The target was a STAS domain-containing protein from Micromonosporaceae.

Target sequence: MTTRELRRVALDGELTIMTAAESKERLLTALPGSGGLRVDLAGVEEIDTAGLQVLLLTRREAESMSLPFELTAPAPGVAAVLALAGLTTAEEQ

Starting nanobody, numbered sequentially along the chain: QVQLQESGGGLVQAGGSLRLSCAASGITSDIQEMAWYRQTPGKQRERIAIIYPEGYISYVDSVKGRFTISRDDAKNTMYLQMNSLIPEDTAVYYCNLRTRSGKRYQSFWGRGTQVTVSS

Backbone model:
Amino acid sequence: MTTRELRRVALDGELTIMTAAESKERLLTALPGSGGLRVDLAGVEEIDTAGLQVLLLTRREAESMSLPFELTAPAPGVAAVLALAGLTTAEEQ
Amino acid sequence: QVQLQESGGGLVQAGGSLRLSCAASGITSDIQEMAWYRQTPGKQRERIAIIYPEGYISYVDSVKGRFTISRDDAKNTMYLQMNSLIPEDTAVYYCNLRTRSGKRYQSFWGRGTQVTVSS
Repeated sequence: MTTRELRRVALDGELTIMTAAESKERLLTALPGSGGLRVDLAGVEEIDTAGLQVLLLTRREAESMSLPFELTAPAPGVAAVLALAGLTTAEEQ
Repeated sequence: QVQLQESGGGLVQAGGSLRLSCAASGITSDIQEMAWYRQTPGKQRERIAIIYPEGYISYVDSVKGRFTISRDDAKNTMYLQMNSLIPEDTAVYYCNLRTRSGKRYQSFWGRGTQVTVSS
């Protein structure tokens, strides 16, 4: 068993069609060599379908590598959209 | 209290190289990103290179392949290696730091360093 720490990536502003390509690159390049990925959403003010697809794709990639994937600290509006897409969030401590 | 100091600018002939440095002090919040911008008279500042804490780097097309951003976390210093300079690179170059404390984001700027590329 390999134990490594979760790699944290903090997104902010919008997670939408306008930003999806960069956000995808940031998240997918953070996975290799990590113990998993923690995506901090506290700064995300807006999310659309393209942004959701980035998060879903990243979760699937993490699962294929048997790595944990966590979403933390979404604002209430973003949290509601995540829930509709079946993305659960960890409570911020 | 955060202070950013650029250095390394100057006059250089086309085809030459310069290495810019941005020394940061007084950082007490989480770093969200560090970036280099440049500005020519009459235009808005343009972000030309950015580095995120997890290591992801992005450049605008006009400098891709010629400029390299890097950082030394032990020294809280960011660098911009500028190769194959052309007169169009003439500008004031600024370092930029964005931080987060709780839900508050702050942006800090250096005073800028002039780069002049002559033909």

All structures and binding effects described here were inferred by computation rather than observed experimentally.

## Design 1: Positions 52, 54 and 105

The starting nanobody received Y52->E + E54->P + Y105->W. In CDR2, Y52 had hydrogen-bonded to target E22 and lain against target R26, while E54 had contacted target V9 and formed a salt bridge with R26. In CDR3, Y105 had rested on target D12 and G43, hydrogen-bonding to the latter's backbone.

The combination was predicted to be strongly deleterious. No reliable binding pose emerged, and the loss could not be assigned to any one substitution.

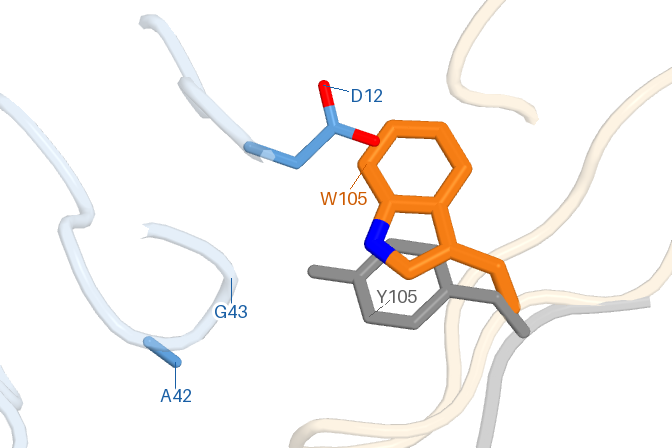
Y105->W overlaid on the earlier pose near target D12, A42 and G43, with the old side chain gray, the new one orange and target residues blue. Throughout, dashed lines are the polar contacts of just the one model drawn; the discussion ignores those that don't recur across predictions.

## Design 2: Position 98

R98->H altered a CDR3 arginine that had formed a salt bridge with target D12. This substitution alone was computed to be highly unfavorable, leaving the complex without a credible arrangement. Histidine is shorter than arginine and mostly uncharged at neutral pH, so it probably could not sustain the pairing with the aspartate.

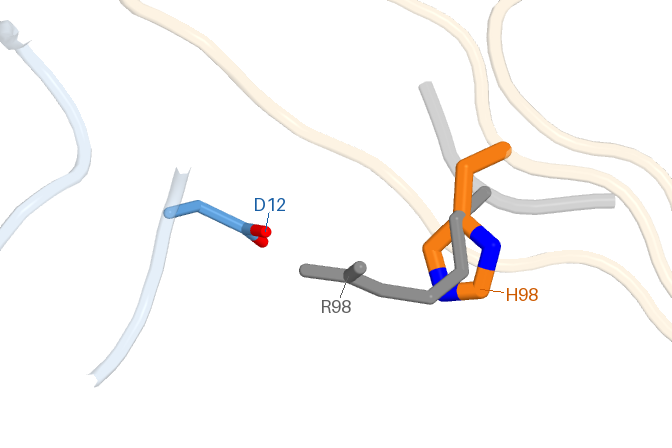
R98->H superimposed on the earlier pose beside target D12.

## Design 3: Positions 98 and 100

R98->G + R100->K replaced the partner of target D12 together with another CDR3 arginine, which had paired with target D40 while lying near the like-charged target R8.

The predicted effect was severely deleterious, and the nanobody could not be placed with confidence. Lysine preserved the charge at 100, whereas glycine removed the side chain at 98, making the latter the likelier cause.

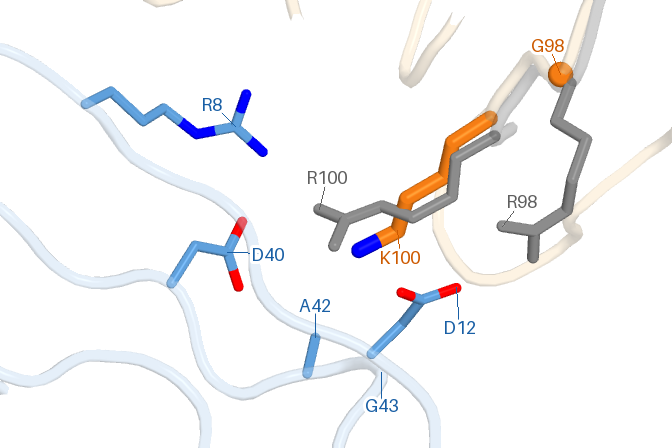
R98->G and R100->K on the earlier pose, with target R8, D12, D40, A42 and G43.

## Design 4: Positions 56 and 105

In Y56->R + Y105->F, the first substitution removed a CDR2 ring lying across E22, E25 and R26 of a target helix. The second removed the hydroxyl from the tyrosine that met target D12 and G43.

Together they were computed to be very unfavorable, with no dependable pose. Arginine might have suited the glutamates, but it also brought positive charge toward target R26 and gave up an aromatic surface.

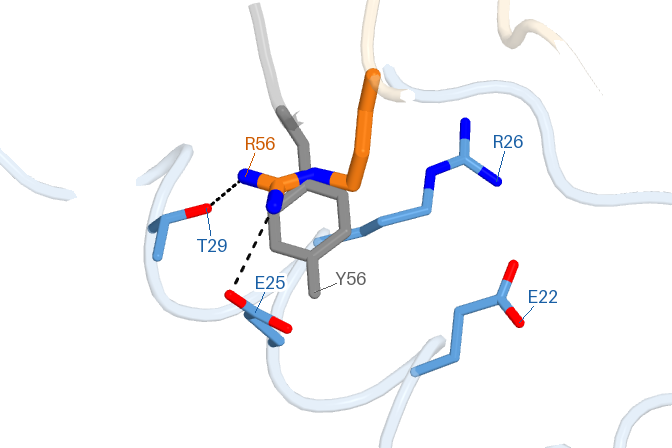
Y56->R with target E22, E25, R26 and T29.

## Design 5: Position 52

Y52->S shortened the binder residue that had hydrogen-bonded to target E22 and leaned on R26. It was predicted to be strongly deleterious, and no convincing complex formed in the model. Although serine retains a hydroxyl, it probably lacked both the reach to meet the glutamate and the surface to cover the arginine.

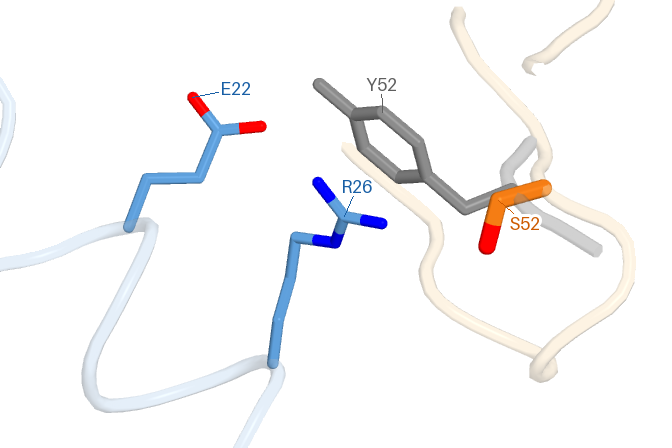
Y52->S placed on the earlier pose near target E22 and R26.

## Design 6: Positions 100 and 105

R100->D + Y105->N reversed the charge that had paired with target D40 and removed the ring that had covered target D12 and G43.

This pair was computed to be highly unfavorable, and its binding mode remained unresolved. Repulsion from target D40 and the loss of aromatic packing were both plausible causes.

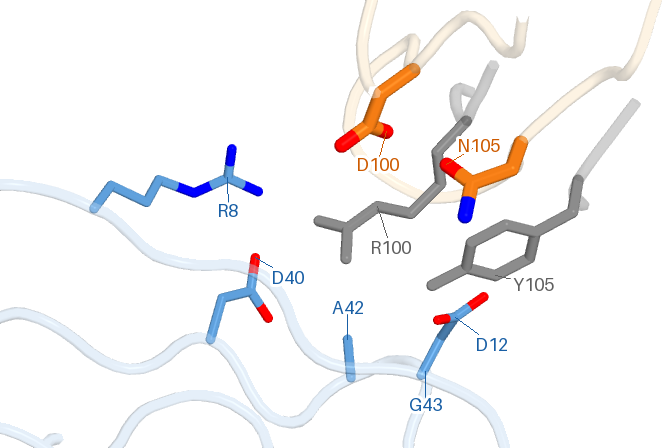
R100->D and Y105->N on the earlier pose, with target R8, D12, D40, A42 and G43.

## Design 7: Positions 52 and 54

Y52->Q + E54->D changed the CDR2 residues that met target R26, of which the tyrosine had also reached target E22 and the glutamate target V9.

The result was predicted to be severely deleterious, without a trustworthy pose. Glutamine can hydrogen-bond but has no ring, and aspartate holds its charge closer to the backbone, so either could have disturbed the fit. The starting sequence remained the best design so far.

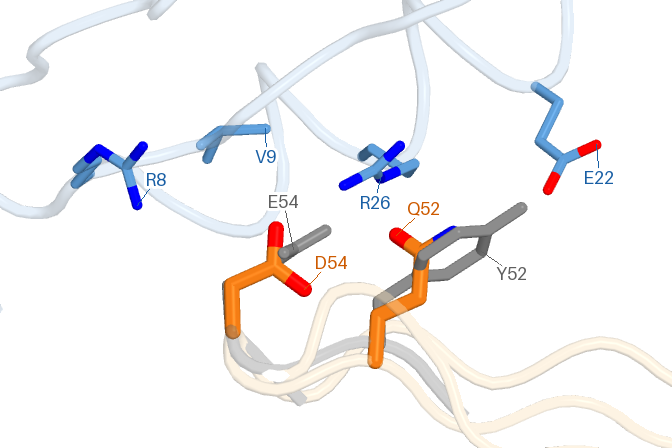
Y52->Q and E54->D overlaid on the earlier pose, with target R8, V9, E22 and R26.

## Design 8: Positions 32 and 56

Q32->N + Y56->F shortened a CDR1 residue that had only grazed target A10 and D12, and removed the hydroxyl from the ring on target E22, E25 and R26.

The pair was computed to be favorable and became the best design so far. N32 stayed peripheral, but F56 now lay on target E25, R26 and T29, while binder S58 gained a hydrogen bond to target E22. The less polar ring may have settled better along the helix, although a contribution from N32 could not be excluded.

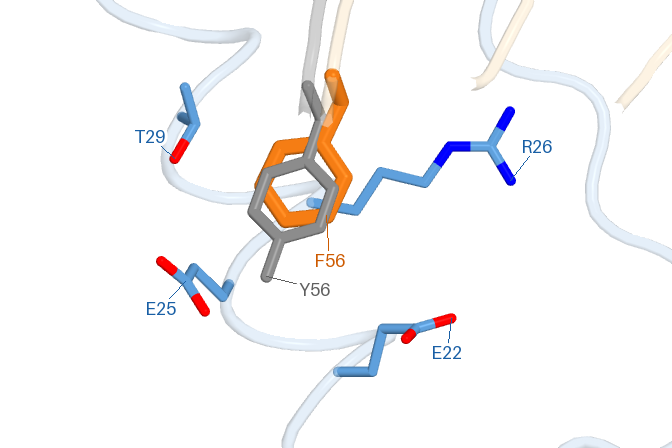
Y56->F against target E22, E25, R26 and T29.

## Design 9: Positions 33, 101 and 105

E33->K + S101->D + Y105->F was applied to design 8. Binder E33 had sat close to the like-charged target D12, S101 had made no persistent contact, and Y105 had rested on target D12 and G43.

These substitutions were predicted to be beneficial and were carried forward. K33 formed a salt bridge with target D12, F105 kept the tyrosine's packing, and D101 remained unengaged. Binder Y52 lost its packing against target E22 but kept the hydrogen bond. Turning repulsion into attraction at 33 was the most plausible explanation, though it was not tested alone.

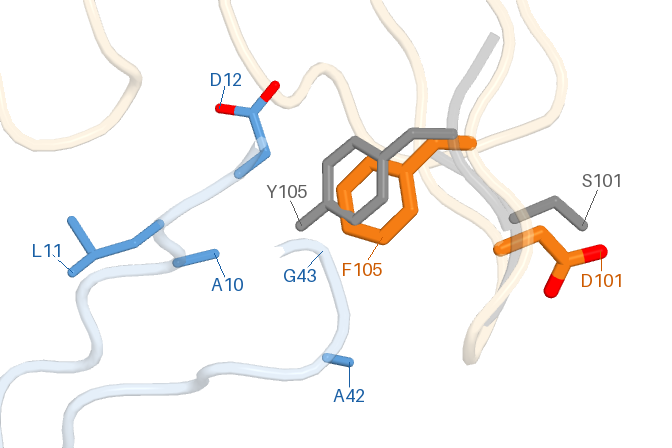
Y105->F and S101->D with target A10, L11, D12, A42 and G43.

## Design 10: Position 52

Y52->W enlarged the binder ring that had hydrogen-bonded to target E22 and contacted R26. Relative to design 9, it was computed to be strongly unfavorable.

W52 touched target D12, E22 and R26 and still hydrogen-bonded to E22. Binder N32 gained a hydrogen bond to target D12, while S58 lost its bond to target E22. These contacts did not readily explain so large a decline. Since smaller replacements had also fared badly, the site appeared to favor tyrosine's particular shape.

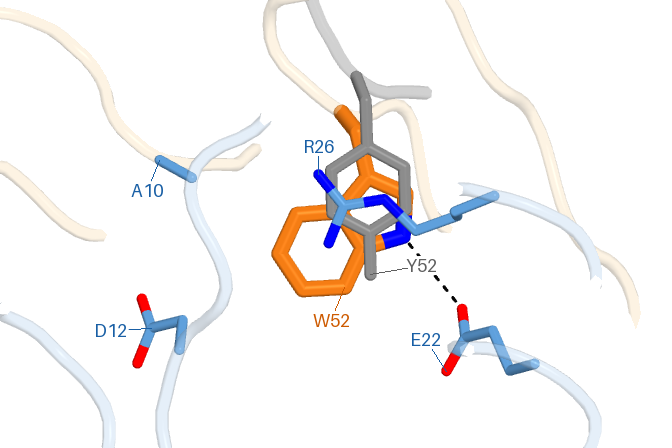
Y52->W among target A10, D12, E22 and R26.

## Design 11: Position 100

R100->M removed the binder charge that had lain between target D40 and R8. The substitution was predicted to be neutral, and design 9 was retained.

M100 rested against target A10. Nonpolar contact and relief from repulsion by R8 may have offset the lost salt bridge, suggesting that positive charge was dispensable here.

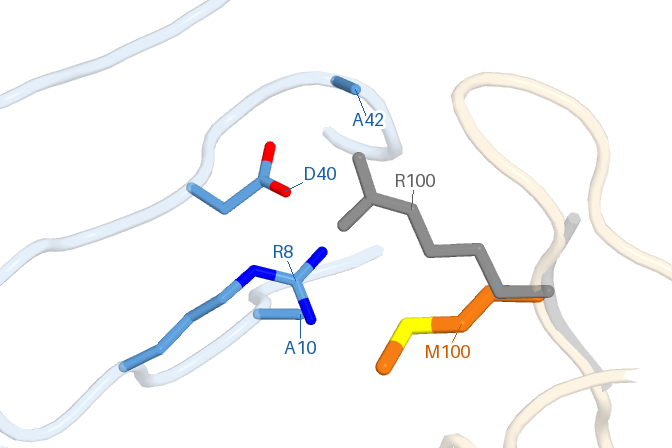
R100->M with target R8, A10, D40 and A42.

## Design 12: Positions 50, 58 and 98

Before I50->Y + S58->V + R98->K, binder I50 had only brushed target E22, S58 had contacted and hydrogen-bonded to it, and R98 had lain against target D12 in a salt bridge.

The set was computed to be highly unfavorable. Y50 packed against and hydrogen-bonded to target E22, whereas V58 kept only packing. K98 still paired with target D12, but binder K33 no longer did. Conserving the charge at 98 may not have preserved the geometry around the aspartate, although the CDR2 substitutions could also have been responsible.

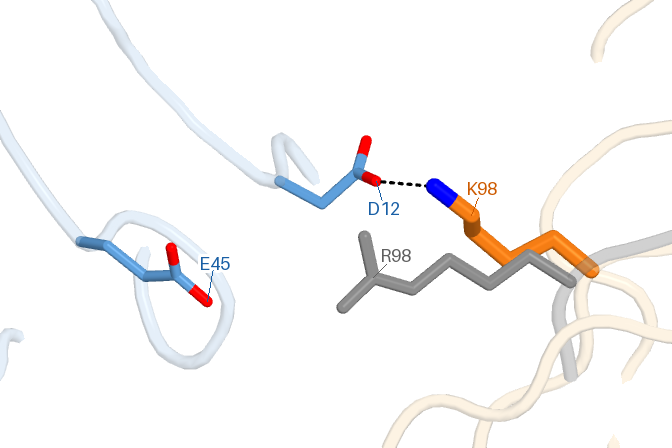
R98->K near target D12 and E45.

## Design 13: Positions 52, 56 and 100

Y52->Q + F56->K + R100->A removed the binder rings covering target E22, E25, R26 and T29, along with the salt bridge to target D40.

A strongly deleterious effect was predicted, and no stable placement was found. Because position 100 had tolerated losing its charge, the missing rings were the likelier cause.

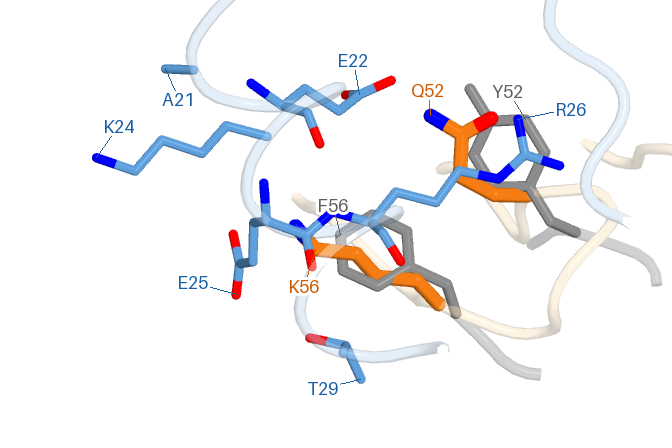
F56->K and Y52->Q on the earlier pose, with target A21, E22, K24, E25, R26 and T29.

## Design 14: Positions 33 and 98

K33->Y + R98->N replaced the binder's positive residues paired with target D12. This was computed to be very unfavorable.

Y33 scarcely reached the aspartate and N98 had no lasting contact. Binder F56 gained contact with target E22, but this apparently could not compensate for leaving D12 without a countercharge.

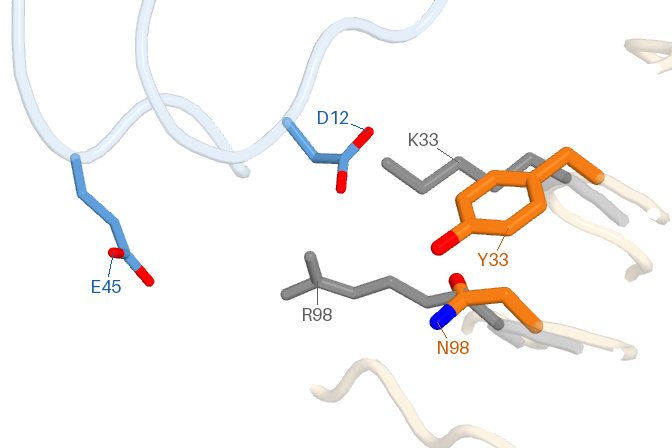
R98->N and K33->Y with target D12 and E45.

## Design 15: Positions 52 and 58

Y52->S + S58->D changed the binder's hydrogen-bond partners for target E22, including the ring against target R26. The pair was predicted to be severely deleterious and gave no credible pose.

Serine at 52 had already been damaging alone in design 5. An aspartate near the target glutamate may have added repulsion.

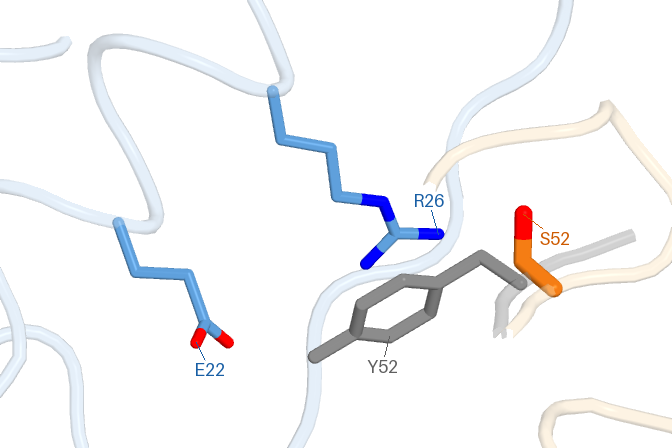
Y52->S superimposed on the earlier pose beside target E22 and R26.

## Design 16: Positions 32, 33 and 56

N32->S + K33->S + F56->Y altered a marginal contact with target A10 and D12, the lysine paired with D12, and the ring on target E25, R26 and T29.

The combination was computed to be strongly unfavorable. S32 only skimmed target D12, S33 was disengaged, and Y56 no longer met target T29. Binder S58 and R98 lost packing against target E22 and D12, respectively, although E54 gained contact with target V9. The decline was consistent with roles for K33 and F56 but did not separate them.

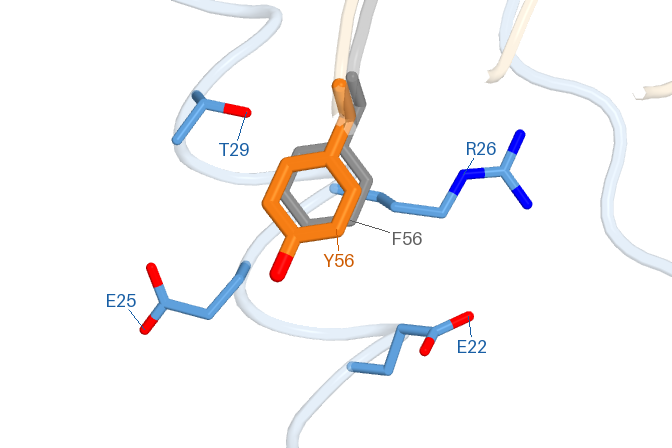
F56->Y with target E22, E25, R26 and T29.

## Design 17: Position 53

P53->S replaced a CDR2 proline that had made only glancing contact with target R26. It was predicted to be beneficial, and this sequence succeeded design 9 as the best design so far.

S53 itself had no steady partner. However, binder Y52 gained packing against target E22 and E54 against target V9, while S58 lost its packing on E22. Removing proline's backbone constraint may have allowed the neighboring residues to fit more closely.

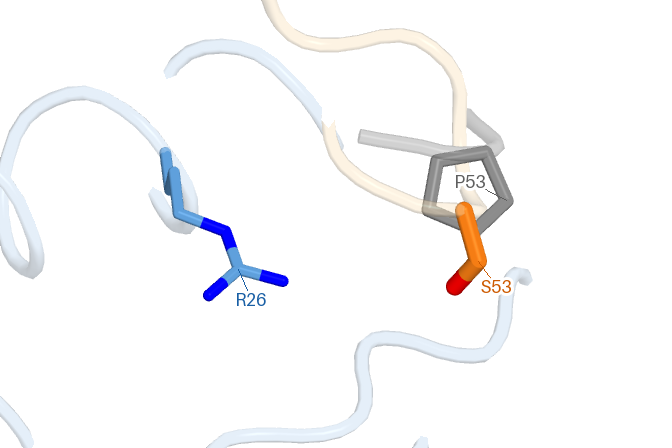
P53->S near target R26.

## Design 18: Positions 50, 56 and 100

I50->V + F56->Y + R100->P was applied to design 17, in which I50 had lightly touched target E22, F56 had covered target E25, R26 and T29, and R100 had paired with target D40.

The set was computed to be unfavorable and was not kept. V50 and P100 made no sustained contact, and Y56 again missed target T29. Binder S58 lost its hydrogen bond to target E22, while R98 and F105 lost packing on target D12 and A42, respectively. Proline may have distorted CDR3, but its effect was not isolated.

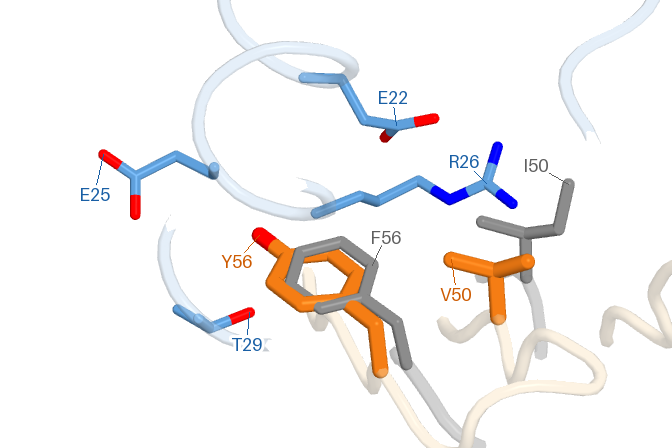
F56->Y and I50->V with target E22, E25, R26 and T29.

## Interface preferences of the target

Design 17 was the best overall, carrying Q32->N + E33->K + P53->S + Y56->F + S101->D + Y105->F. It had a confidently modelled interface and was predicted to be far more favorable than the start.

Final sequence: QVQLQESGGGLVQAGGSLRLSCAASGITSDINKMAWYRQTPGKQRERIAIIYSEGFISYVDSVKGRFTISRDDAKNTMYLQMNSLIPEDTAVYYCNLRTRDGKRFQSFWGRGTQVTVSS

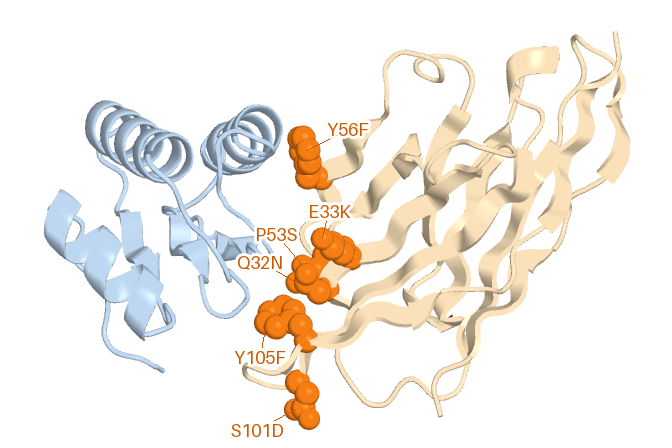
The final complex, with the target pale blue, the binder pale orange and side chains differing from the start shown as orange spheres.

The predictions favored long, positive side chains around the target loop residue D12. Binder K33 and R98 both paired with it, and R98 also reached target E45. Nearby, binder F105 covered target D12, A42 and G43 without needing a hydroxyl. Position 100 was more permissive, accepting either arginine against target D40 or methionine against target A10.

Along the target helix, the predictions favored tyrosine at binder position 52 for E22 and R26, and phenylalanine at 56 for E25, R26 and T29. Binder S58 and framework R47 supplied a hydrogen bond and a salt bridge to target E22, while binder E54 paired with target R26 and contacted V9. Serine was preferred to proline at 53.

The clearest things to avoid were replacing binder Y52, even with a larger ring, and replacing R98. Evidence from combined substitutions also argued, less directly, against losing the positive charge at 33, putting a basic residue at 56, or presenting acidic side chains to the target's carboxylates.